Target sequence (ArsC protein, from Archaea): MFGKKEKKVRVLFVEEKNDLVSQLAEHFTKEYFGNKYDVYSAGPKKDIIDCELISVMYQMGNDMRRQVSKDFKDRDYLRDEEDYDLIIFLQKSTFDEWAKRTPWQGKQILFELERTENFQATDDLELANCYSELIDRVSSWVKENMADPGKLRTMISA

Starting minibinder sequence (63 residues): MSARELTLEEFEEEIVEKYGAPDALKALENPIRSVIVYSPVLNAWIVVQQRSPDTVVARVIRE

This is the structural model for those sequences.
């Protein structure tokens, strides 16, 4: 055996309803680093994916119609027979409630992302711009923070 | 146009009938996924998602 191939890191992004930044983090981590990660997302609750997000992503050329919000019990999408190496919570409240209550053995860390609470929008154009900025922010966050799985593993030892 | 949450009755009256987008009924067939349908009345696309057995969320996509 003369080639070296690193095992992909199994990562789960967690958000309360798996409807916004967790979907984006999954999308961009697959896109930029799919050779390094097997990527999933879920939440303690499920809902529809944020409708404004779907609209703005569609306008940007990204089709989210096949993506779904998943809760922790979703066996078809999460492959619960296999564990995760990293479980990254994107909301502090969800981390505080659930980090020690998930069914997985992987390391659980908080890496909080801002969501929609601070949007400053008075019309549809300004709202779409706020969503576009959120999308770009999560894309940049993924490029900065997911490039090196080894770096993430040192964070999860805390 | 912000996303609007509609009852099933409002959805049928407004999206299907008024906006002429009967393909939006496909959202009721697989409620965990979204559909994007064309309204000839609005000359625009609409995101449609069934949130619960009794409610639908819809958003007109602007260019």
């Amino acid at each position: 055996m003369f080639g070296k191939k690193e095992k992909k890191v199994r990562v789960l992004f967690v958000e309360e309803k798996n409807d916004l930044v967790s979907q984006l983090a999954e999308h961009f981590t697959k896109e930029y680093f799919g050779n390094k990660y097997d990527v999933y997302s879920a939440g303690p609750k499920k809902d529809i994916i944020d409708c404004e997000l779907i609209s703005v992503m569609y306008q940007m050329g990204n089709d989210m119609r096949r993506q779904v919000s998943k809760d922790f019990k979703d066996r078809d999408y999460l492959r619960d027979e296999e564990d995760y190496d990293l479980i990254i919570f994107l909301q502090k409240s969800t981390f505080d409630e659930w980090a020690k209550r998930t069914p997985w053995q992987g390391k659980q860390i908080l890496f909080e992302l801002e969501r929609t609470e601070n949007f400053q929008a008075t019309d549809d154009l300004e709202l779409a711009n706020c969503y576009s900025e959120l999308i770009d922010r999560v894309s940049s966050w993924v490029k900065e923070n997911m490039a090196d799985p080894g770096k993430l593993r040192t964070m999860i030892s805390a | 146009m912000s996303a609007r949450e509609l009852t099933l009755e409002e959805f049928e009256e407004e999206i299907v009938e008024k906006y002429g987008a009967p393909d939006a009924l496909k959202a009721l067939e697989n409620p965990i996924r979204s559909v994007i349908v064309y309204s000839p009345v609005l000359n625009a696309w609409i995101v449609v998602q069934q949130r619960s057995p009794d409610t639908v969320v819809a958003r007109v996509i602007r260019e």

The site centred on a target helix carrying C51, E52, I54, S55, Y58 and Q59. It was flanked by target loops on either side, D47 to I49 and M64 to V68, with D124 of another helix at the edge. The binder covered it with I36 on strand 2, V47, Q49 and R51 on strand 3, and V57 and R59 on strand 4, while its loops and chain ends reached the rim. All structures and binding outcomes here were computed, and none was measured in an experiment. Each trial changed the template, meaning the best design up to that point.

Trial 1 made R33→Y in a binder loop, where the arginine sat near another positive side chain, target R66. Predicted binding was essentially unchanged, and the starting design remained the template. The tyrosine lay against target R66 and V68, and binder S34 gained a backbone-to-backbone hydrogen bond with target R65. Removing a like charge and adding contacts looked favorable, so the contacts did not explain the flat result.

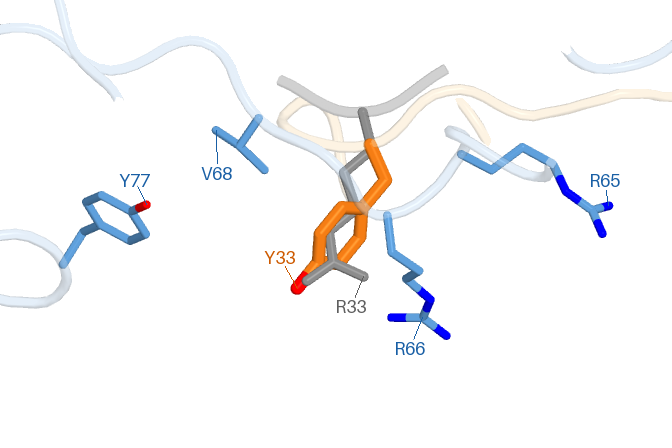
R33→Y beside target R65, R66, V68 and Y77, with the old side chain in gray, the new one in orange and target residues in blue. Only one of the repeated predictions is pictured each time, with dashes for its possible hydrogen bonds; the description keeps to bonds found in a majority of the models.

Trial 2 changed the next loop residue, S34→E. The serine had only grazed target I54 and R65. This was a large predicted loss, and the variant could not be placed on the target with confidence. A likely reason was that a longer, charged side chain had too little room and too little water beside the hydrophobic I54, whatever attraction R65 might have offered.

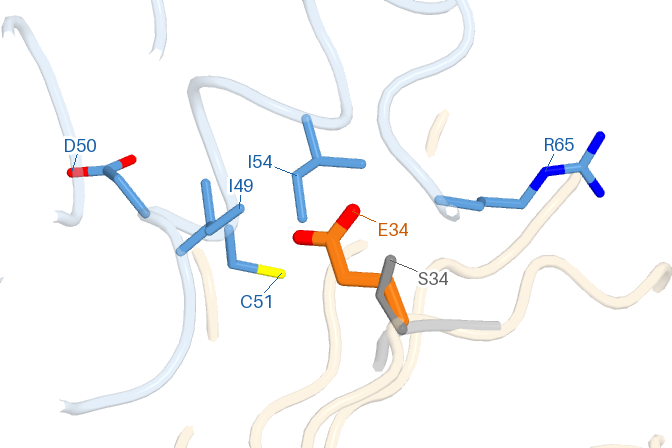
S34→E laid onto the template's pose, near target I49, D50, C51, I54 and R65.

In trial 3, I32→G removed a side chain in the same binder loop that had rested on target V68. The variant was predicted to bind much more tightly and became the template. The glycine made only glancing contact with target I48 and V68, so better packing at this position could not account for the gain. Glycine can adopt backbone angles that a β-branched isoleucine cannot, and it may have let the loop settle against the target with less strain.

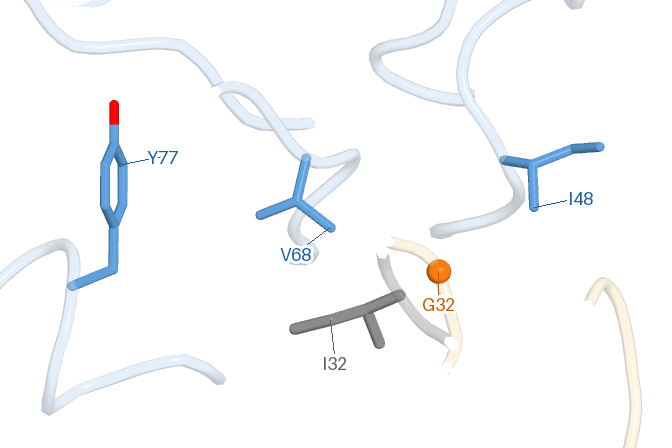
I32→G with target I48, V68 and Y77.

Trial 4 tested I36→M on strand 2, where the isoleucine lay against target Y58 and R65. It ranked lower than the template. Methionine reached the same partners, while binder M1 lost its backbone hydrogen bond to target D124. Isoleucine is more rigid and favors a β-strand, so it probably presented a better-organized surface to the tyrosine ring and the arginine's aliphatic stem.

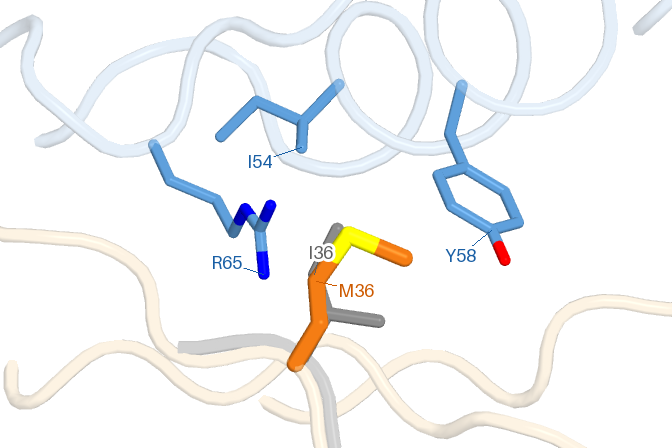
I36→M with target I54, Y58 and R65.

Trial 5, V47→I, added a carbon to a strand 3 residue that sat on target C51, I54 and S55. The variant was predicted to bind more weakly. Isoleucine touched those same residues and found no new partner. Valine may already have filled the space between sheet and helix, so that even a conservative enlargement crowded it.

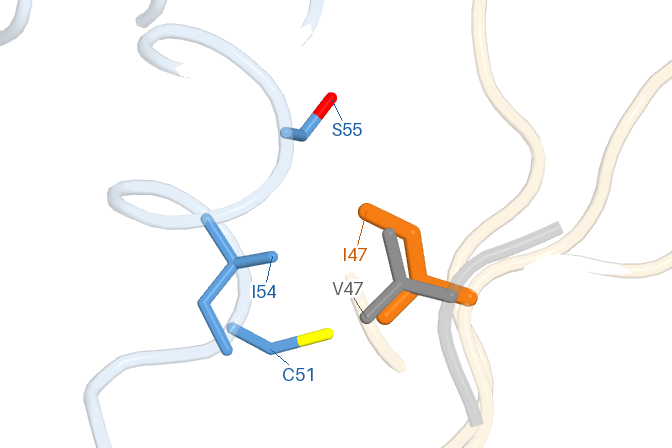
V47→I with target C51, I54 and S55.

Further along strand 3, trial 6 made Q50→D at a residue that only brushed target I48. The result was a predicted loss. Aspartate was just as marginal to the interface, and the contacts offered no explanation. One possibility lay within the binder itself, since aspartate is a poor strand former and this position sat between the contact residues Q49 and R51.

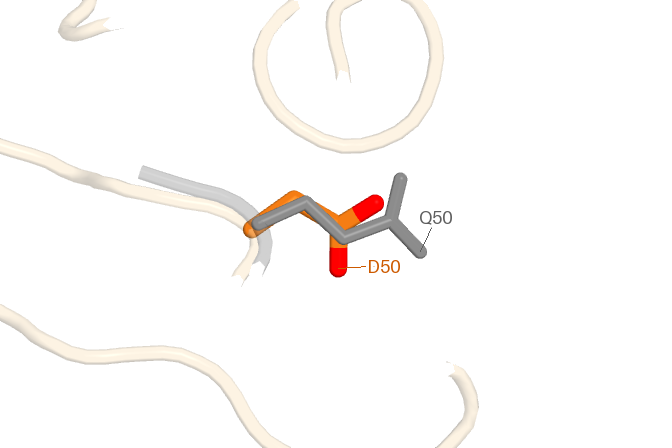
Q50→D, with no target residue close enough to be drawn.

Trial 7 introduced S34→D. In the G32 template, the serine made light contact with target I54, M64 and R65. The mutation was predicted to be severely damaging, and no reliable binding pose emerged. The shorter acid fared much as glutamate had, which suggested that even a compact carboxylate was hard to accommodate beside these hydrophobic target residues.

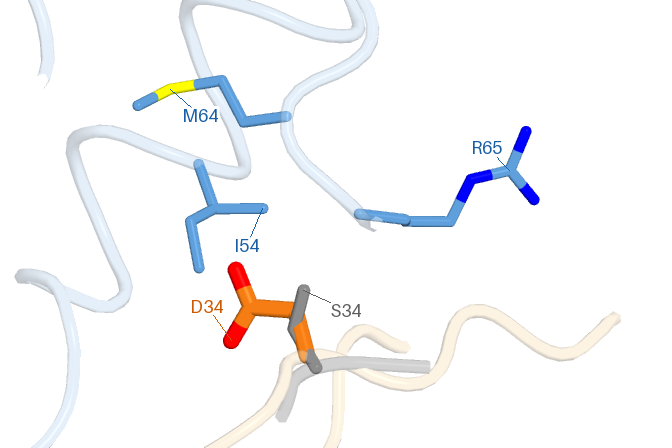
S34→D laid onto the template's pose, near target I54, M64 and R65.

Trial 8 made R33→Y again, now next to G32, with the arginine resting on target V68. The variant was predicted to bind more tightly, and Y33 joined G32 in the template. The tyrosine spread across target R66, Q67 and V68, plausibly because a flat, uncharged ring suited that stretch of loop. The same mutation had made no difference in trial 1, so its value depended on position 32, perhaps because glycine let the ring find a better position.

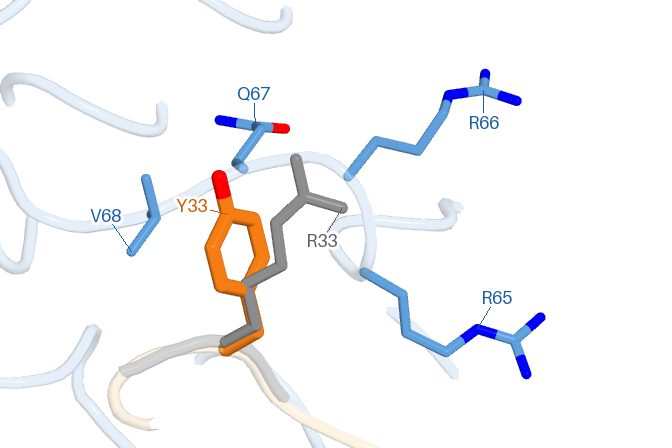
R33→Y with target R65, R66, Q67 and V68.

In trial 9, S34→W placed a large aromatic residue where serine had skimmed target I54, M64 and R65. It ranked far lower. The tryptophan itself was well connected: it pressed on target I48, I49, C51, I54 and R65, hydrogen-bonded to the I49 backbone, and formed a main-chain hydrogen bond with R65. However, binder V47 lost target C51 and I54, and binder Y33 lost target Q67. The ring had apparently wedged into the interface, making its own contacts at the expense of the central packing.

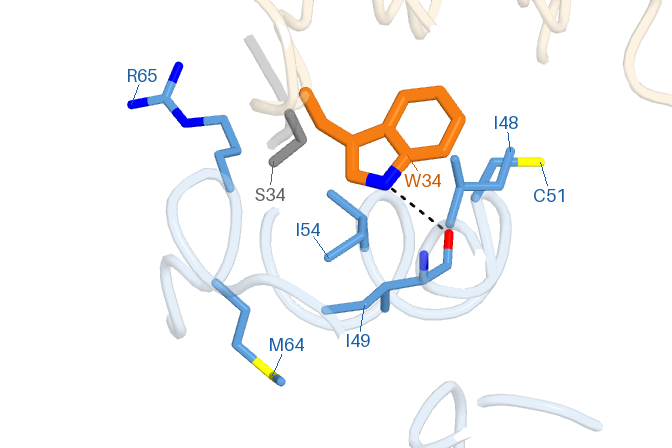
S34→W among target I48, I49, C51, I54, M64 and R65.

Trial 10 was Y33→L, replacing the ring that lay along target R66, Q67 and V68. Binding was predicted to be weaker, so the tyrosine stayed. Leucine kept only V68, and binder Q49 lost its contact with target I54. Hydrophobicity alone did not seem to be enough here, and leucine probably lacked the reach or shape to follow the target loop.

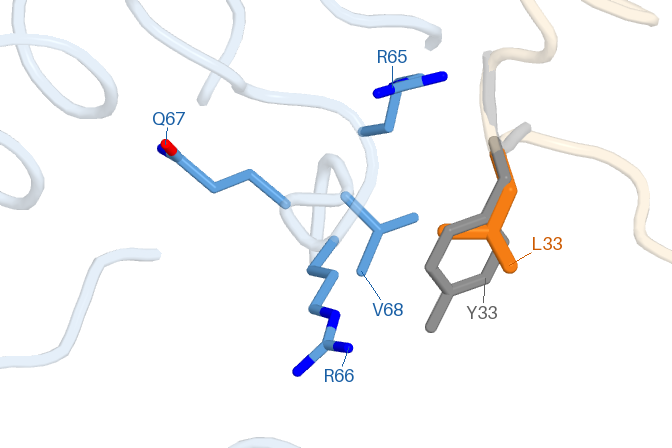
Y33→L with target R65, R66, Q67 and V68.

Near the binder's C-terminus, trial 11 made R62→M at a residue that hydrogen-bonded to target Q59 through its backbone. The mutation was predicted to be tolerated but brought no advantage, and it was not kept. The hydrogen bond survived and methionine reached target D124 and L125, while binder I61 slipped off target S55. The gain at the rim and the loss on the helix may have cancelled out.

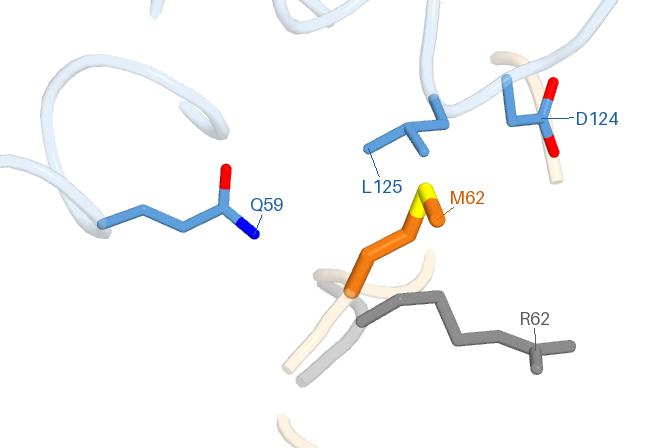
R62→M with target Q59, D124 and L125.

Trial 12 repeated S34→E on the template carrying G32 and Y33, where the serine still lightly touched target I54, M64 and R65. The predicted loss was again large, with no dependable pose for the complex. Changing the neighbors had not made glutamate acceptable. Together with the aspartate and tryptophan results, this pointed to a tight spot that needed a small, uncharged side chain.

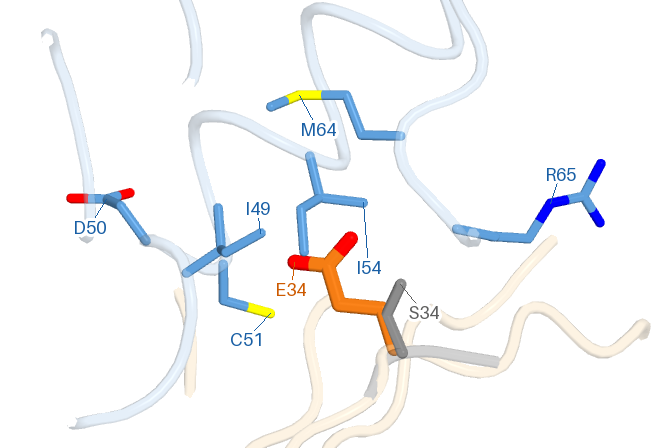
S34→E laid onto the template's pose, near target I49, D50, C51, I54, M64 and R65.

Trial 13 moved to the binder's N-terminus with S2→Y, where the serine's backbone formed a hydrogen bond with target D124. The variant ranked level with the template, which was left unchanged. Tyrosine lacked that bond and only skirted target E52 and D124. A hydrogen bond on an exposed chain end competes with water, which may be why its loss mattered so little.

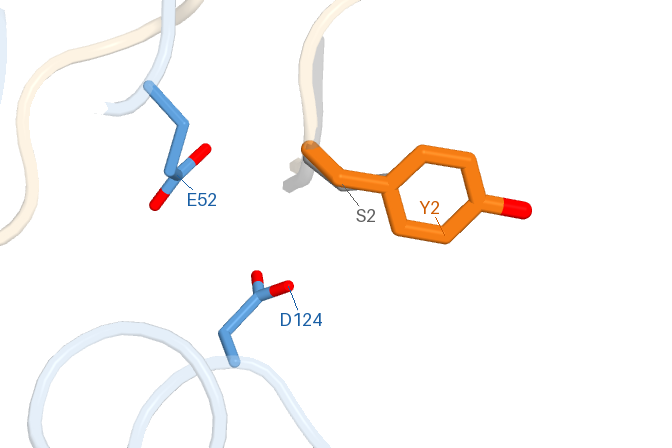
S2→Y with target E52 and D124.

In trial 14, I36→D put an acid on strand 2 in place of the isoleucine that leaned on target Y58 and R65. The variant was predicted to bind far more weakly, and its placement was too uncertain to read contacts from. A salt bridge to R65 might have looked possible, but aspartate gave up the nonpolar surface facing Y58 and is poorly suited to a strand. Those costs probably dominated.

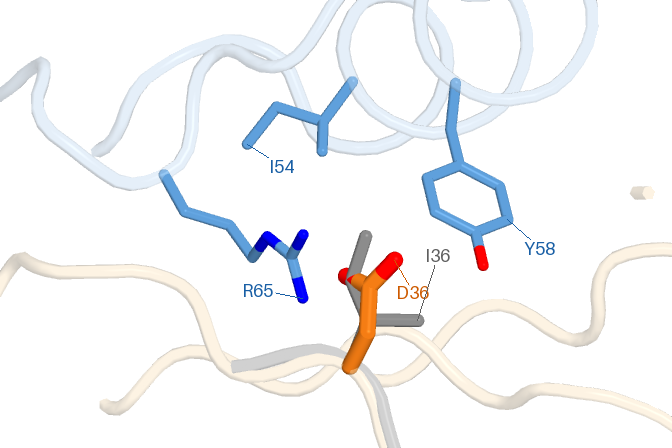
I36→D laid onto the template's pose, near target I54, Y58 and R65.

Trial 15 tried the opposite charge, I36→K, at the same contact with target Y58 and R65. This too was predicted to be highly damaging, and it gave no trustworthy pose. Lysine may have been repelled by R65, but the failure of both charges suggested a broader need for a nonpolar residue. The milder loss with methionine fitted that reading, since it kept the chemistry and changed the shape.

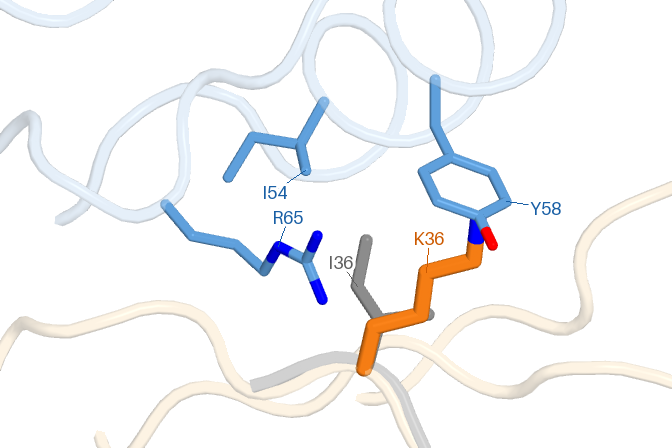
I36→K laid onto the template's pose, near target I54, Y58 and R65.

Trial 16 made Q49→W on strand 3. The glutamine nestled against target I48, C51 and I54 and hydrogen-bonded to the backbone of target I49. The variant ranked far below the template and could not be modelled in a convincing bound position. Glutamine's slim side chain had combined packing with a well-placed amide, and a rigid indole was probably too bulky to do either job in that space.

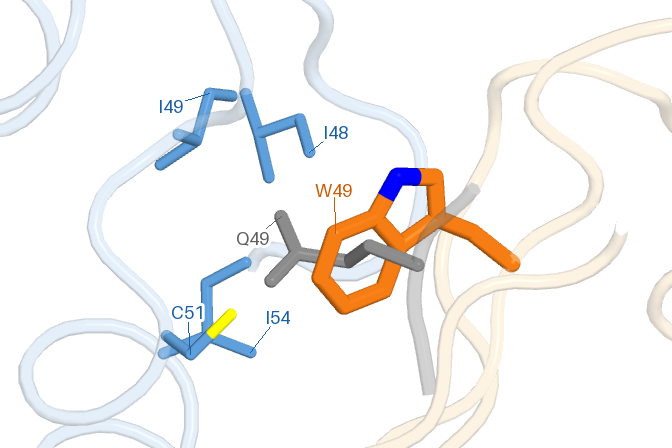
Q49→W with target I48, I49, C51 and I54.

Trial 17, A3→S, added a hydroxyl near the binder's N-terminus, where alanine touched target C51 and made a backbone hydrogen bond to target E52. There was no appreciable predicted gain or loss, and alanine was retained. Serine preserved both interactions, as was reasonable for a similarly small residue whose hydrogen bond came from the main chain.

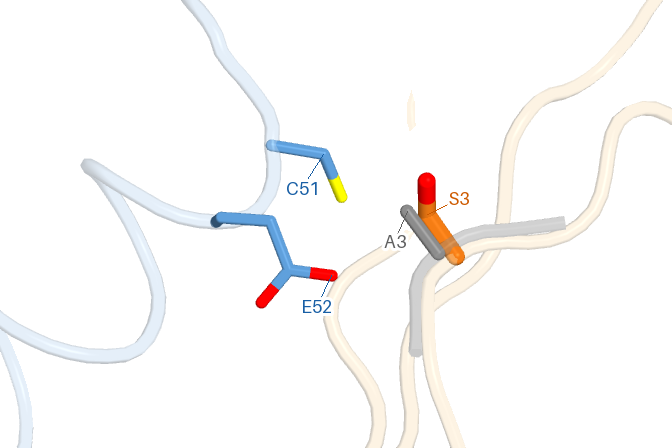
A3→S with target C51 and E52.

Trial 18 made R59→I on strand 4, where the arginine lay against target C51 and E52 and formed a salt bridge with E52. The mutation was predicted to be advantageous and was carried into the template. Isoleucine gave up the salt bridge but kept the packing on C51 and E52 and added target S55. Exposed salt bridges often contribute little, because both partners are already well hydrated. A compact, strand-favoring residue probably did more by extending the sheet's nonpolar face along the helix.

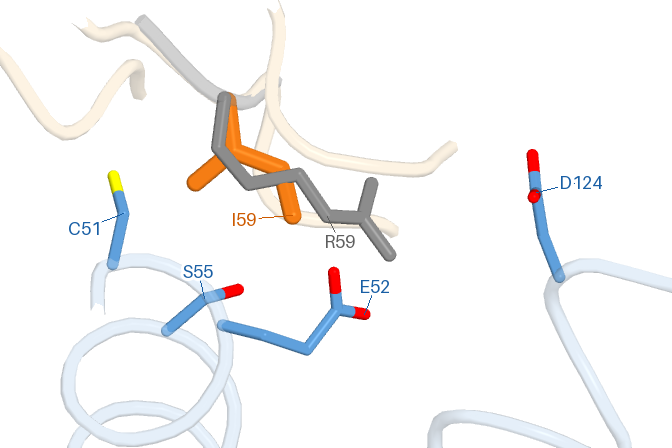
R59→I with target C51, E52, S55 and D124.

Trial 19 restored the original loop residue with Y33→R. In the I59 template, the tyrosine rested on target Q67 and V68. The two designs ranked about equally, and the template kept Y33. Arginine touched only V68; elsewhere, binder R62 gained contact with target D124, while binder A3 and Q49 lost target C51. These shifts did not clearly explain the tie, but the tyrosine's advantage again appeared to depend on the rest of the binder.

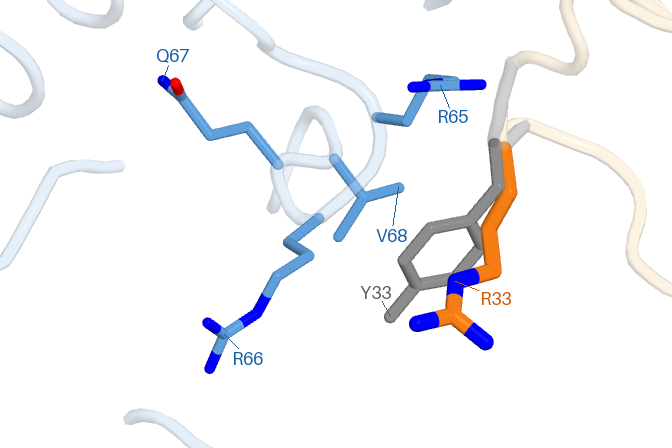
Y33→R with target R65, R66, Q67 and V68.

The best design overall carried I32→G, R33→Y and R59→I. It was predicted to bind much more tightly than the starting design, and its interface was modelled with confidence.

Final sequence: MSARELTLEEFEEEIVEKYGAPDALKALENPGYSVIVYSPVLNAWIVVQQRSPDTVVAIVIRE

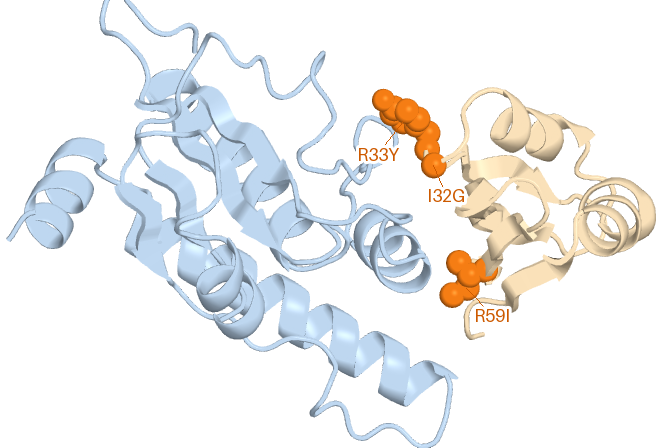
The whole final complex, with the target in pale blue, the binder in pale orange and the side chains that differ from the start as orange spheres.

For this target, the predictions favored a closely fitted, mostly nonpolar sheet over the helix from C51 to Q59. On the binder, that meant isoleucine at 36 against target Y58 and R65, valine at 47 against target C51, I54 and S55, and isoleucine at 59 against target C51, E52 and S55. Binder position 49 suited a slim glutamine that could reach the target I49 backbone. Binder R51, with its salt bridge to target D47, and binder V57 and I61 completed the face, though none of them was varied.

In the binder loop, the predictions favored glycine at 32 and a small, neutral serine at 34. Tyrosine at 33 matched or outranked arginine, depending on context, and outranked leucine. Positions 2, 3 and 62 tolerated the substitutions tried. The changes predicted to be most damaging were an acid at 34, either charge at 36, and tryptophan at 34 or 49, while methionine at 36, isoleucine at 47 and aspartate at 50 brought smaller but clear predicted losses.